# Substitutions in a nanobody directed at a PemK/MazF toxin

The target was a type II toxin-antitoxin system PemK/MazF family toxin from Bacillales.

Target sequence: MISKVKQGDVWLADVVFKGTRQTKQRPVIIVGNELALDVDVIIAPVTSQQPRNKFDVVLEYWEEAGLLKPSTARTSKIISIHGSELKRHLGVLHNHDLERVLHMCRNLF

Starting nanobody (VHH), numbered sequentially like the target: QVQLVESGGALVQPGGSLRLSCAASGFTYGNYIIRWYRQAPGKEREWVAGISLSGGKISYEDSVKGRFTISRDDARNTVYLQMNSLKPEDTAVYYCAKYVLIDDEDYETYWGQGTQVTVSS

Structure prediction before any mutation:
């Protein structure tokens, strides 16, 4: 549901593989503010891999956000996706983690 | 092979109570969580309640907060939804979903077949 997407939400977004209908989904953080586009949303992907550079943010409160393993936000990989690719709401980032993620997003520029 | 079986759905009067169960079977490698959803006729499936991986965080959709209680029994691989003070608008098919982390980036979702809850006089 696109109308309920808020900055700081954690969603599972669908990874589209041509010719298949896989149930695999990847967590993303909504980083765009609430004046964001009504069909597209700006997201930062989340991974359980170790940080790769100074823009990666290790999430301190990953479990409260609905994630299943210690996780990292890759803020250097922010991208716009169509809102229909958001499949399931997992949770909301703790404010501490969100502030760190948004700080790094700003520092990309 | 992962299977989820919901049970406990019934016809009840407004103000009544029901306890739903979601029994998980099959072996799962890796971490997972189980959450409750519901789908009323003609509406989208919506999240109802969840427990975090460690069990330390429990959350509810606003309209059920204070009336529904989620719990789990790790020994039986079962998640429960205790539903009190039921209202006609709680009428829906209730589903449990299992989210499994299958690698560093990919989750898989498994759904049960659902159990019908009907609240009417």

All structures and changes in binding were predicted computationally, and none was confirmed by measurement.

## 1. Asn31Leu/Asp104Asn/Thr109Tyr

In the starting parent, CDR1 Asn31 hydrogen-bonded to the backbone of target Leu68. In CDR3, Asp104 met target Thr47, Ser48 and Gln49 and formed a salt bridge with Lys69, while Thr109 hydrogen-bonded to target Gln25.

Once these substitutions were made, binding was expected to fall far below the parent's. No reliable pose emerged. Losing polar groups and a charge together may have mattered, but their effects could not be separated.

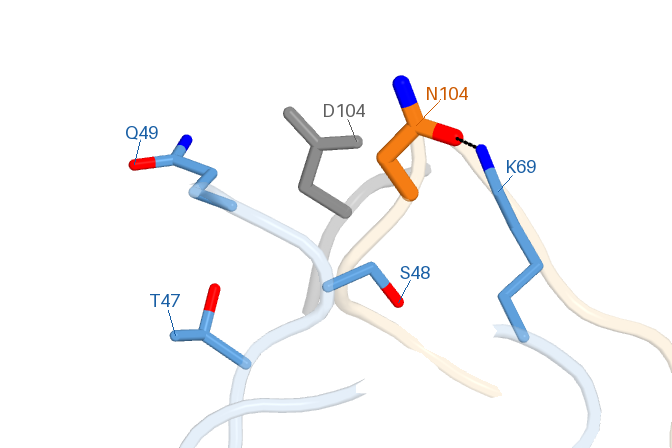
Asp104Asn beside target Thr47, Ser48, Gln49 and Lys69, with the old side chain gray, the new one orange and target residues blue. Only one of the repeated predictions is pictured each time, with dashes for its possible hydrogen bonds; a bond that most other predictions lack is treated as absent in the text.

## 2. Leu53Glu/Ser54Asn

Both CDR2 residues hydrogen-bonded to Glu63 on a target helix, and Leu53 also rested against target Leu68.

Predicted affinity after these substitutions: greatly reduced. The complex could not be modelled with confidence. A new carboxylate near the acidic target residues Glu63 and Glu64 may have been repelled.

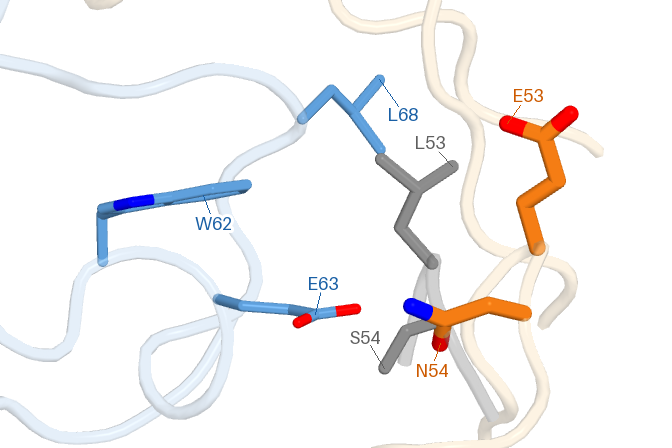
Leu53Glu/Ser54Asn overlaid on the parent's pose, near target Trp62, Glu63 and Leu68.

## 3. Val100Met/Thr109Ser

In CDR3, Val100 only grazed target Leu68, and Thr109 hydrogen-bonded to target Gln25.

After this pair, the binder showed a large predicted loss in affinity and had no dependable pose. Serine retains a hydroxyl and Val100 was peripheral, so the contacts did not explain the result.

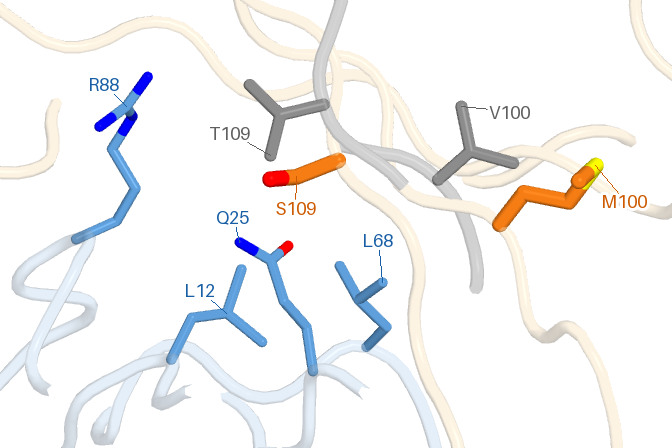
Val100Met/Thr109Ser with target Leu12, Gln25, Leu68 and Arg88.

## 4. Leu53Ser/Glu105Gly

Binder Leu53 touched target Leu68 and bonded through its backbone to Glu63. CDR3 Glu105 lay against target Thr47 and formed a salt bridge with Arg26.

With both replaced, binding was expected to decrease sharply. The binder's placement was uncertain. Glycine removed the charge facing target Arg26 and may have loosened the loop, although its effect was not isolated.

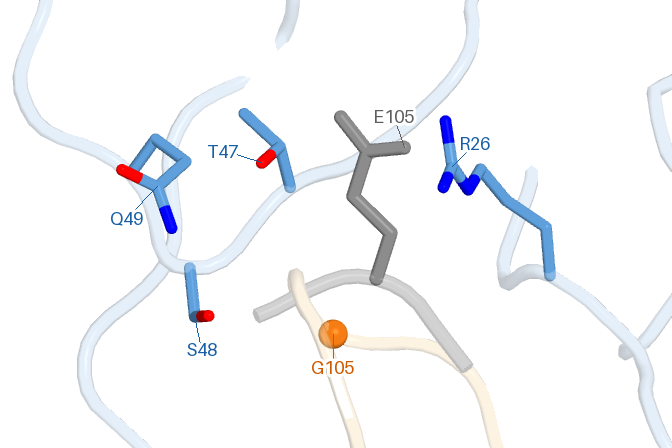
Glu105Gly with target Arg26, Thr47, Ser48 and Gln49.

## 5. Asn31Ser/Ser54Arg/Glu105Asp

Binder Asn31 and Ser54 hydrogen-bonded to target Leu68 and Glu63, respectively, and binder Glu105 paired with target Arg26.

Modelled affinity: about unchanged, so the parent was retained. Arg54 formed a salt bridge with target Glu63, and Asp105 traded the Arg26 bridge for hydrogen bonds to target Thr47 and Ser48. Binder positions 31 and 109 lost their hydrogen bonds, suggesting that neither bond was indispensable. Gains and losses may have cancelled.

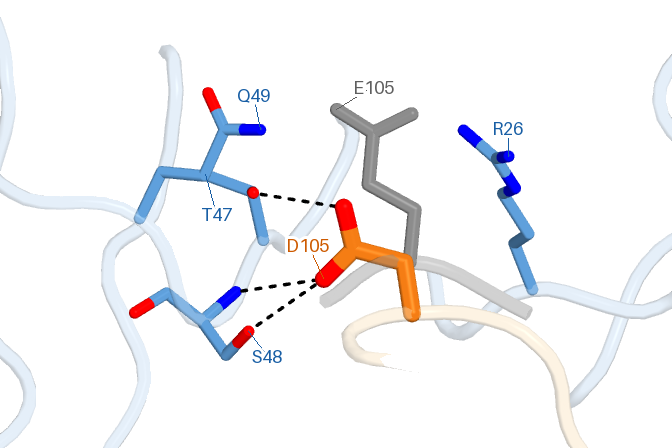
Glu105Asp with target Arg26, Thr47, Ser48 and Gln49.

## 6. Asn31Leu/Tyr99Val

Binder Asn31 bonded to the backbone of target Leu68, while CDR3 Tyr99 lay against Arg88 and Leu90 on a target strand.

After these substitutions, computed affinity fell far below the parent's, and no credible pose was found. Leucine may have been a poor neighbour for polar backbone groups, and valine offered neither tyrosine's reach nor a charge to complement target Arg88.

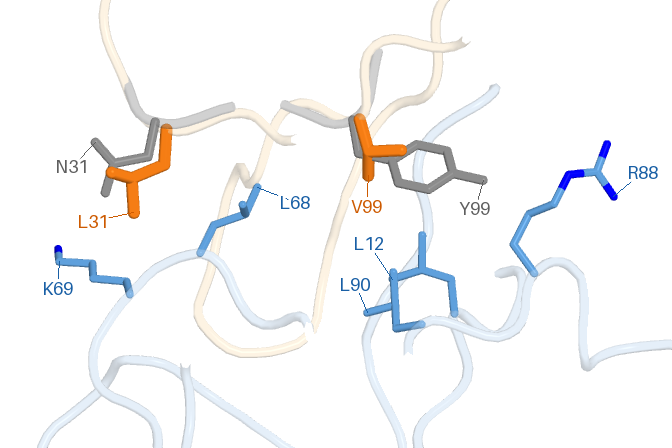
Asn31Leu/Tyr99Val overlaid on the parent's pose, near target Leu68, Lys69, Arg88 and Leu90.

## 7. Glu105Ile/Asp106Tyr/Thr109Tyr

Binder Glu105 and Asp106 both formed salt bridges with target Arg26, and Asp106 also touched target Lys24. Binder Thr109 bonded to target Gln25.

Once all three were replaced, binding was expected to drop steeply. The modelling did not settle on a pose. Exchanging both acids for bulky neutral residues plausibly left target Arg26 without a partner.

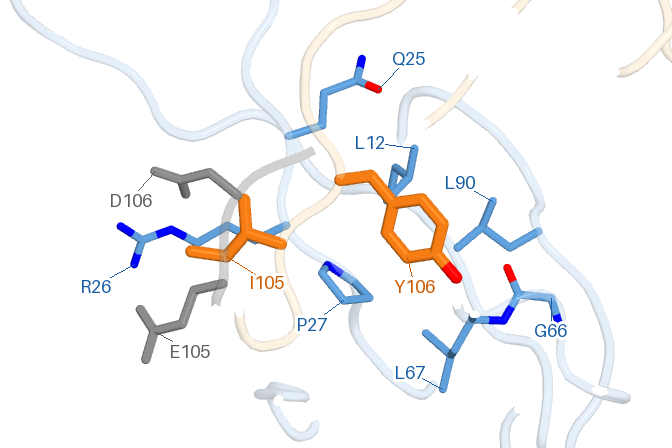
Glu105Ile/Asp106Tyr overlaid on the parent's pose, with target residues including Gln25, Arg26 and Pro27.

## 8. Ile102Trp/Thr109Ala

CDR3 Ile102 had no persistent contact with the target, whereas Thr109 hydrogen-bonded to target Gln25.

Predicted affinity: much reduced, with no trustworthy complex. The contacts offered little explanation, though a bulky indole or the loss of two β-branched residues could have reshaped CDR3.

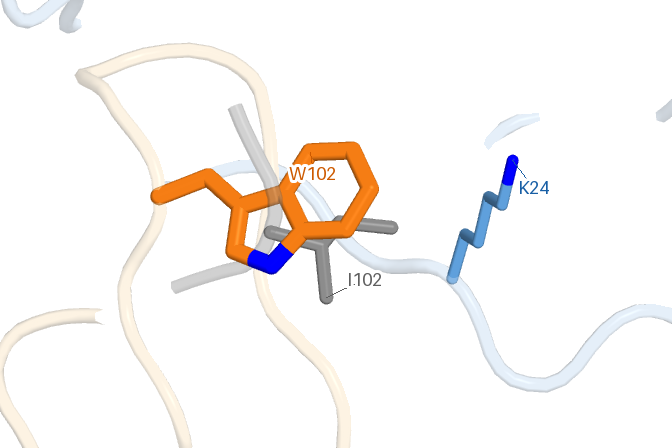
Ile102Trp overlaid on the parent's pose, near target Lys24.

## 9. Leu53Ser/Glu105Asp

Binder Leu53 contacted target Glu63 and Leu68, and binder Glu105 contacted target Arg26 and Thr47.

After this pair, the binder showed a large predicted loss in affinity and could not be placed reliably. Glu105Asp had been tolerated in variant 5, which hinted that this parent relied on Leu53 packing against target Leu68. The accompanying substitutions differed, however, so the inference was tentative.

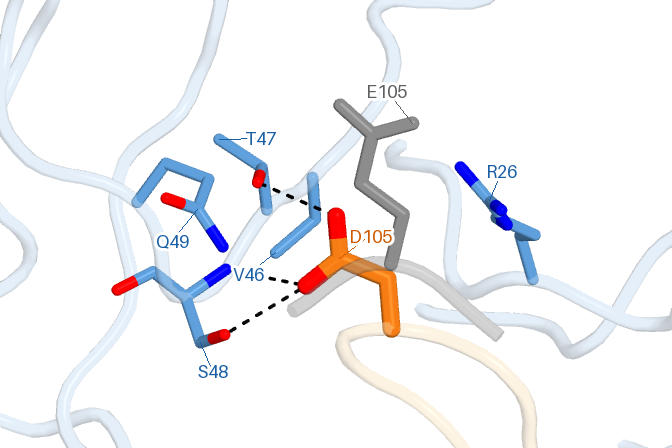
Glu105Asp with target Arg26 and Val46 through Gln49.

## 10. Leu53Ile/Gly55Arg/Tyr107Thr

In CDR2, Leu53 met target Glu63 and Leu68, and Gly55 brushed Glu63. CDR3 Tyr107 nestled among target Leu12, Gln25, Pro27 and Leu68, hydrogen-bonding to the backbones of Gln25 and Leu68.

With these substitutions, binding was expected to decrease greatly. No convincing pose remained. Threonine was probably too short to fill the largely nonpolar tyrosine site, though the CDR2 changes may have contributed.

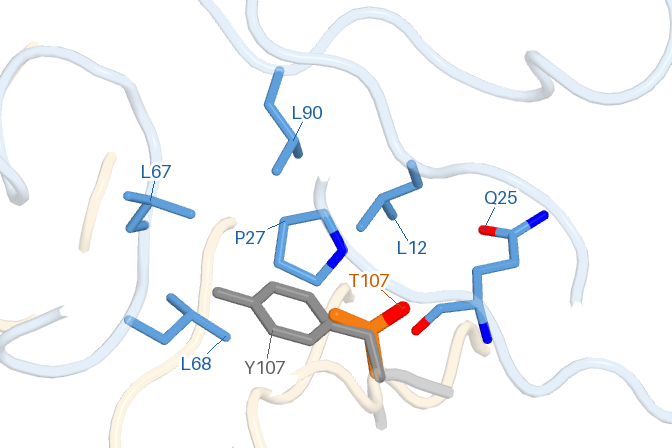
Tyr107Thr overlaid on the parent's pose, near target Leu12, Gln25, Pro27 and Leu68.

## 11. Arg35Glu/Val100Phe

CDR1 Arg35 hydrogen-bonded to the backbone of target His89 and leaned on Leu90. Binder Val100 scarcely reached target Leu68.

Computed affinity: essentially unchanged, and the parent was kept. Glu35 and Phe100 made only marginal contacts. Binder Ile33 and Tyr99 gained contacts around target Gly66, while CDR2 lost some with target Glu63 and Tyr99 left target Arg88. The interface appeared to have shifted without net benefit.

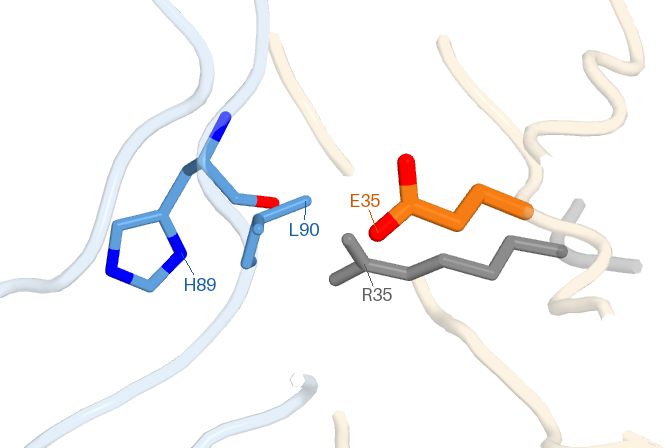
Arg35Glu with target His89 and Leu90.

## 12. Tyr99Asp/Glu105Asp/Asp106Glu

Binder Tyr99 lay against target Arg88 and Leu90, and binder Glu105 and Asp106 shared target Arg26 as a salt-bridge partner.

After these substitutions, the binder showed a large predicted gain in affinity and became the new parent. Asp99 formed a salt bridge with target Arg88. Asp105 paired with target Arg26 while hydrogen-bonding to Thr47 and Ser48, and Glu106 touched only target Lys24.

Elsewhere, binder Arg35 and Tyr37 gained hydrogen bonds to target Gly66 and Arg88, respectively. Binder Leu53 lost its hold on target Glu63 and Leu68, and binder Asp104 lost its salt bridge. Better placement of acids against the target arginines was a likely reason for the gain, but no single substitution could be credited.

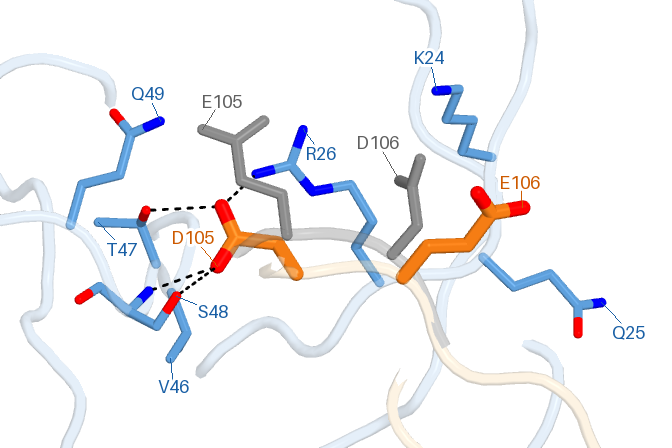
Glu105Asp/Asp106Glu with target residues including Lys24, Arg26, Thr47 and Ser48.

## 13. Ile33Leu/Leu53Ser

In the new parent, CDR1 Ile33 sat against target Leu68, and binder Leu53 only skimmed target Glu63.

Once both were replaced, binding was expected to decrease. Leu33 reached target Gly66, Leu67 and Leu68, and Ser53 stayed marginal, but binder Leu101 lost contact with target Leu68. Altered branching at position 33 may have disturbed neighbouring packing despite the wider contact.

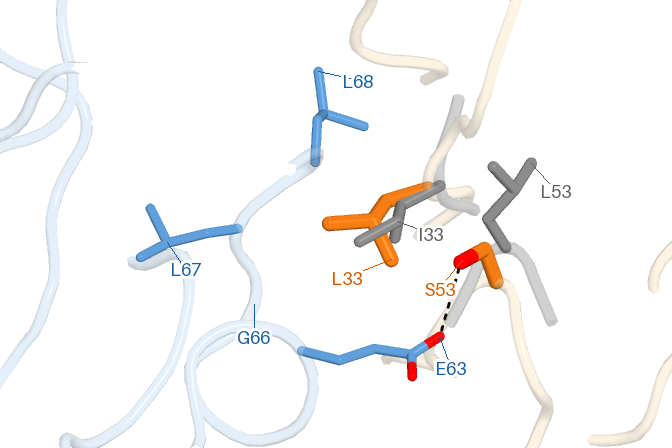
Ile33Leu/Leu53Ser with target Glu63, Gly66, Leu67 and Leu68.

## 14. Arg35His/Tyr107Met/Thr109Arg

Binder Arg35 bonded to the backbones of target Gly66 and Leu90. Binder Tyr107 lay among target Leu12, Pro27, Leu68 and Leu90, and binder Thr109 now hydrogen-bonded to target Arg88.

Predicted affinity: greatly reduced. The binding geometry was unresolved. Plausible causes included histidine's shorter reach, loss of the tyrosine ring and hydroxyl, and a new positive charge beside target Arg88.

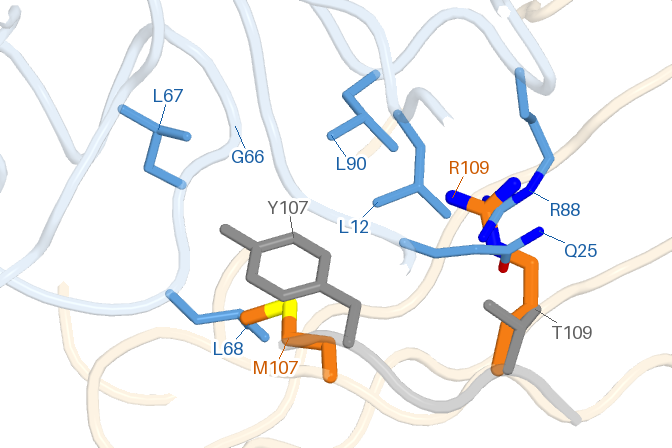
Tyr107Met/Thr109Arg overlaid on the parent's pose, near target Leu12, Leu68, Arg88 and Leu90.

## 15. Ile33Phe/Arg35Asp

Binder Ile33 touched target Leu68. Binder Arg35 held the target backbone at Gly66 and Leu90, despite lying near the like charge of Arg88.

After this pair, the binder showed a large modelled loss in affinity. Phe33 contacted target Gly66 and Leu68, and Asp35 formed a salt bridge with target Arg88. However, the Arg35 bonds were gone, binder Tyr37 and Thr109 lost hydrogen bonds, and Tyr107 left target Leu90. The new ion pair apparently could not offset this disruption, to which the bulkier Phe33 may have contributed.

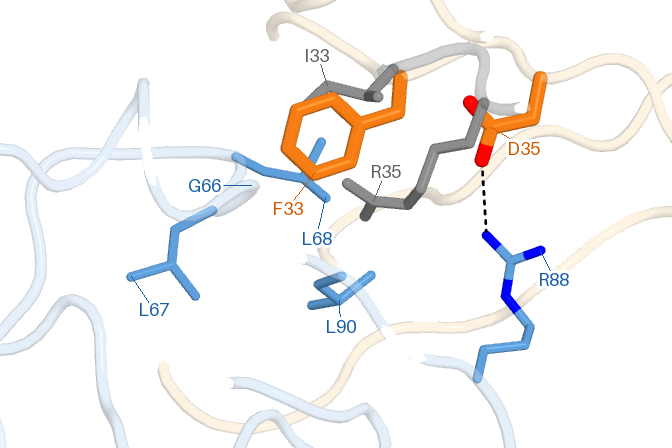
Ile33Phe/Arg35Asp with target Gly66, Leu67, Leu68, Arg88 and Leu90.

## 16. Ile33Tyr/Tyr107Asn/Thr109Ser

Binder Ile33 and Tyr107 both met target Leu68, with Tyr107 also covering target Leu12, Pro27 and Leu90. Binder Thr109 both touched and hydrogen-bonded to target Arg88.

With these substitutions, binding was expected to decrease. Tyr33 spread across target Gly66 to Leu68 and bonded to the Glu63 backbone, and Ser109 kept its hydrogen bond without the packing. Asn107 hardly reached the target, so lost aromatic packing probably outweighed the additions.

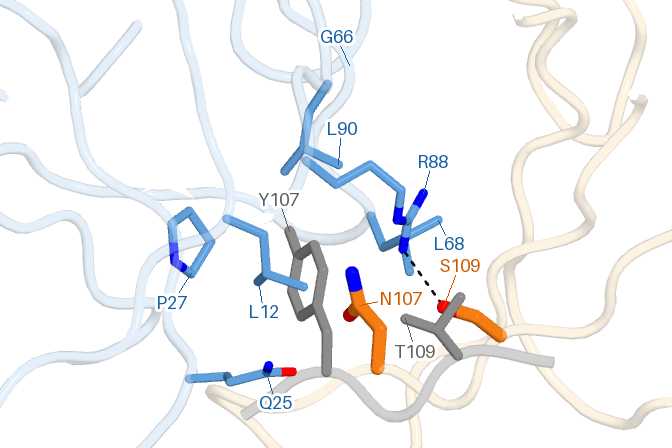
Tyr107Asn/Thr109Ser with target residues including Leu12, Pro27, Leu68 and Arg88.

## 17. Leu53Ser/Thr109Val

Binder Leu53 made only glancing contact with target Glu63, while binder Thr109 lay against target Arg88 and hydrogen-bonded to it.

Predicted affinity: improved, and both substitutions were carried forward. Ser53 had no lasting target contact, Val109 stayed against target Arg88, and binder Ile33 gained contact with target Leu67. Binder Ser54 and Tyr107 lost backbone hydrogen bonds and Glu106 left target Lys24, so the contacts did not readily explain the gain. Valine may have preserved threonine's shape while being easier to bury, but neither substitution was tested alone.

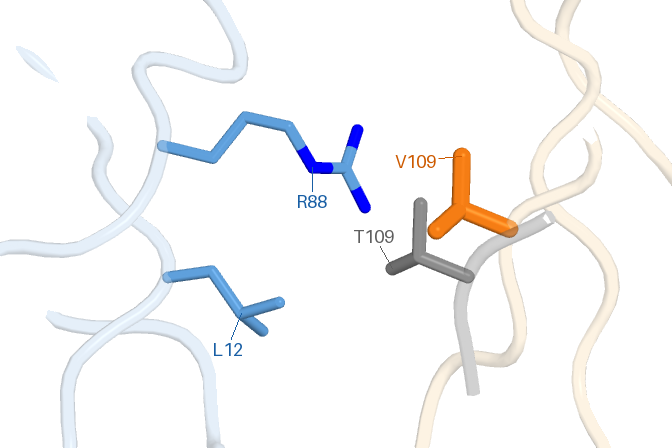
Thr109Val with target Leu12 and Arg88.

## The resulting design and the target's preferences

Variant 17 was the best overall, with predicted binding far above that of the starting nanobody. It carried Tyr99Asp/Glu105Asp/Asp106Glu from variant 12, together with Leu53Ser/Thr109Val.

Final sequence: QVQLVESGGALVQPGGSLRLSCAASGFTYGNYIIRWYRQAPGKEREWVAGISSSGGKISYEDSVKGRFTISRDDARNTVYLQMNSLKPEDTAVYYCAKDVLIDDDEYEVYWGQGTQVTVSS

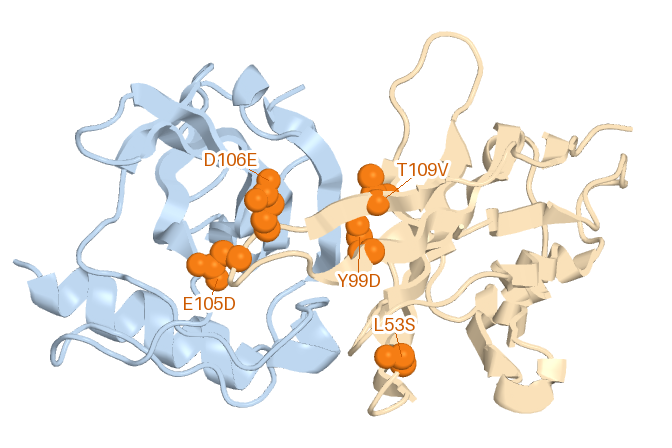
The whole final complex, with the target pale blue, the binder pale orange and side chains that differ from the start as orange spheres.

The predictions favored an acidic CDR3, with Asp99 facing target Arg88 and Asp105 engaging target Arg26, Thr47 and Ser48. They also favored nonpolar cover for target Leu68 and its surroundings, supplied by aromatic Tyr107 and aliphatic Ile33 and Leu101. A compact, β-branched valine suited binder position 109.

Polar groups completed the confidently modelled interface. Binder Asn31, Arg35 and Tyr37 bonded to the target backbone, and binder Ser52 and Ser54 to target Glu63. Serine at binder position 53 appeared in an improved variant only after Leu53 had stopped packing against the target.

The predictions argued against removing the acid at binder position 105 or the ring at 107, replacing Ile33, placing bulky residues at 109, or adding an acid at 53. They also favored keeping Arg35 once Asp99 was present. Every variant combined substitutions, so these preferences remained inferences that depended on the parent.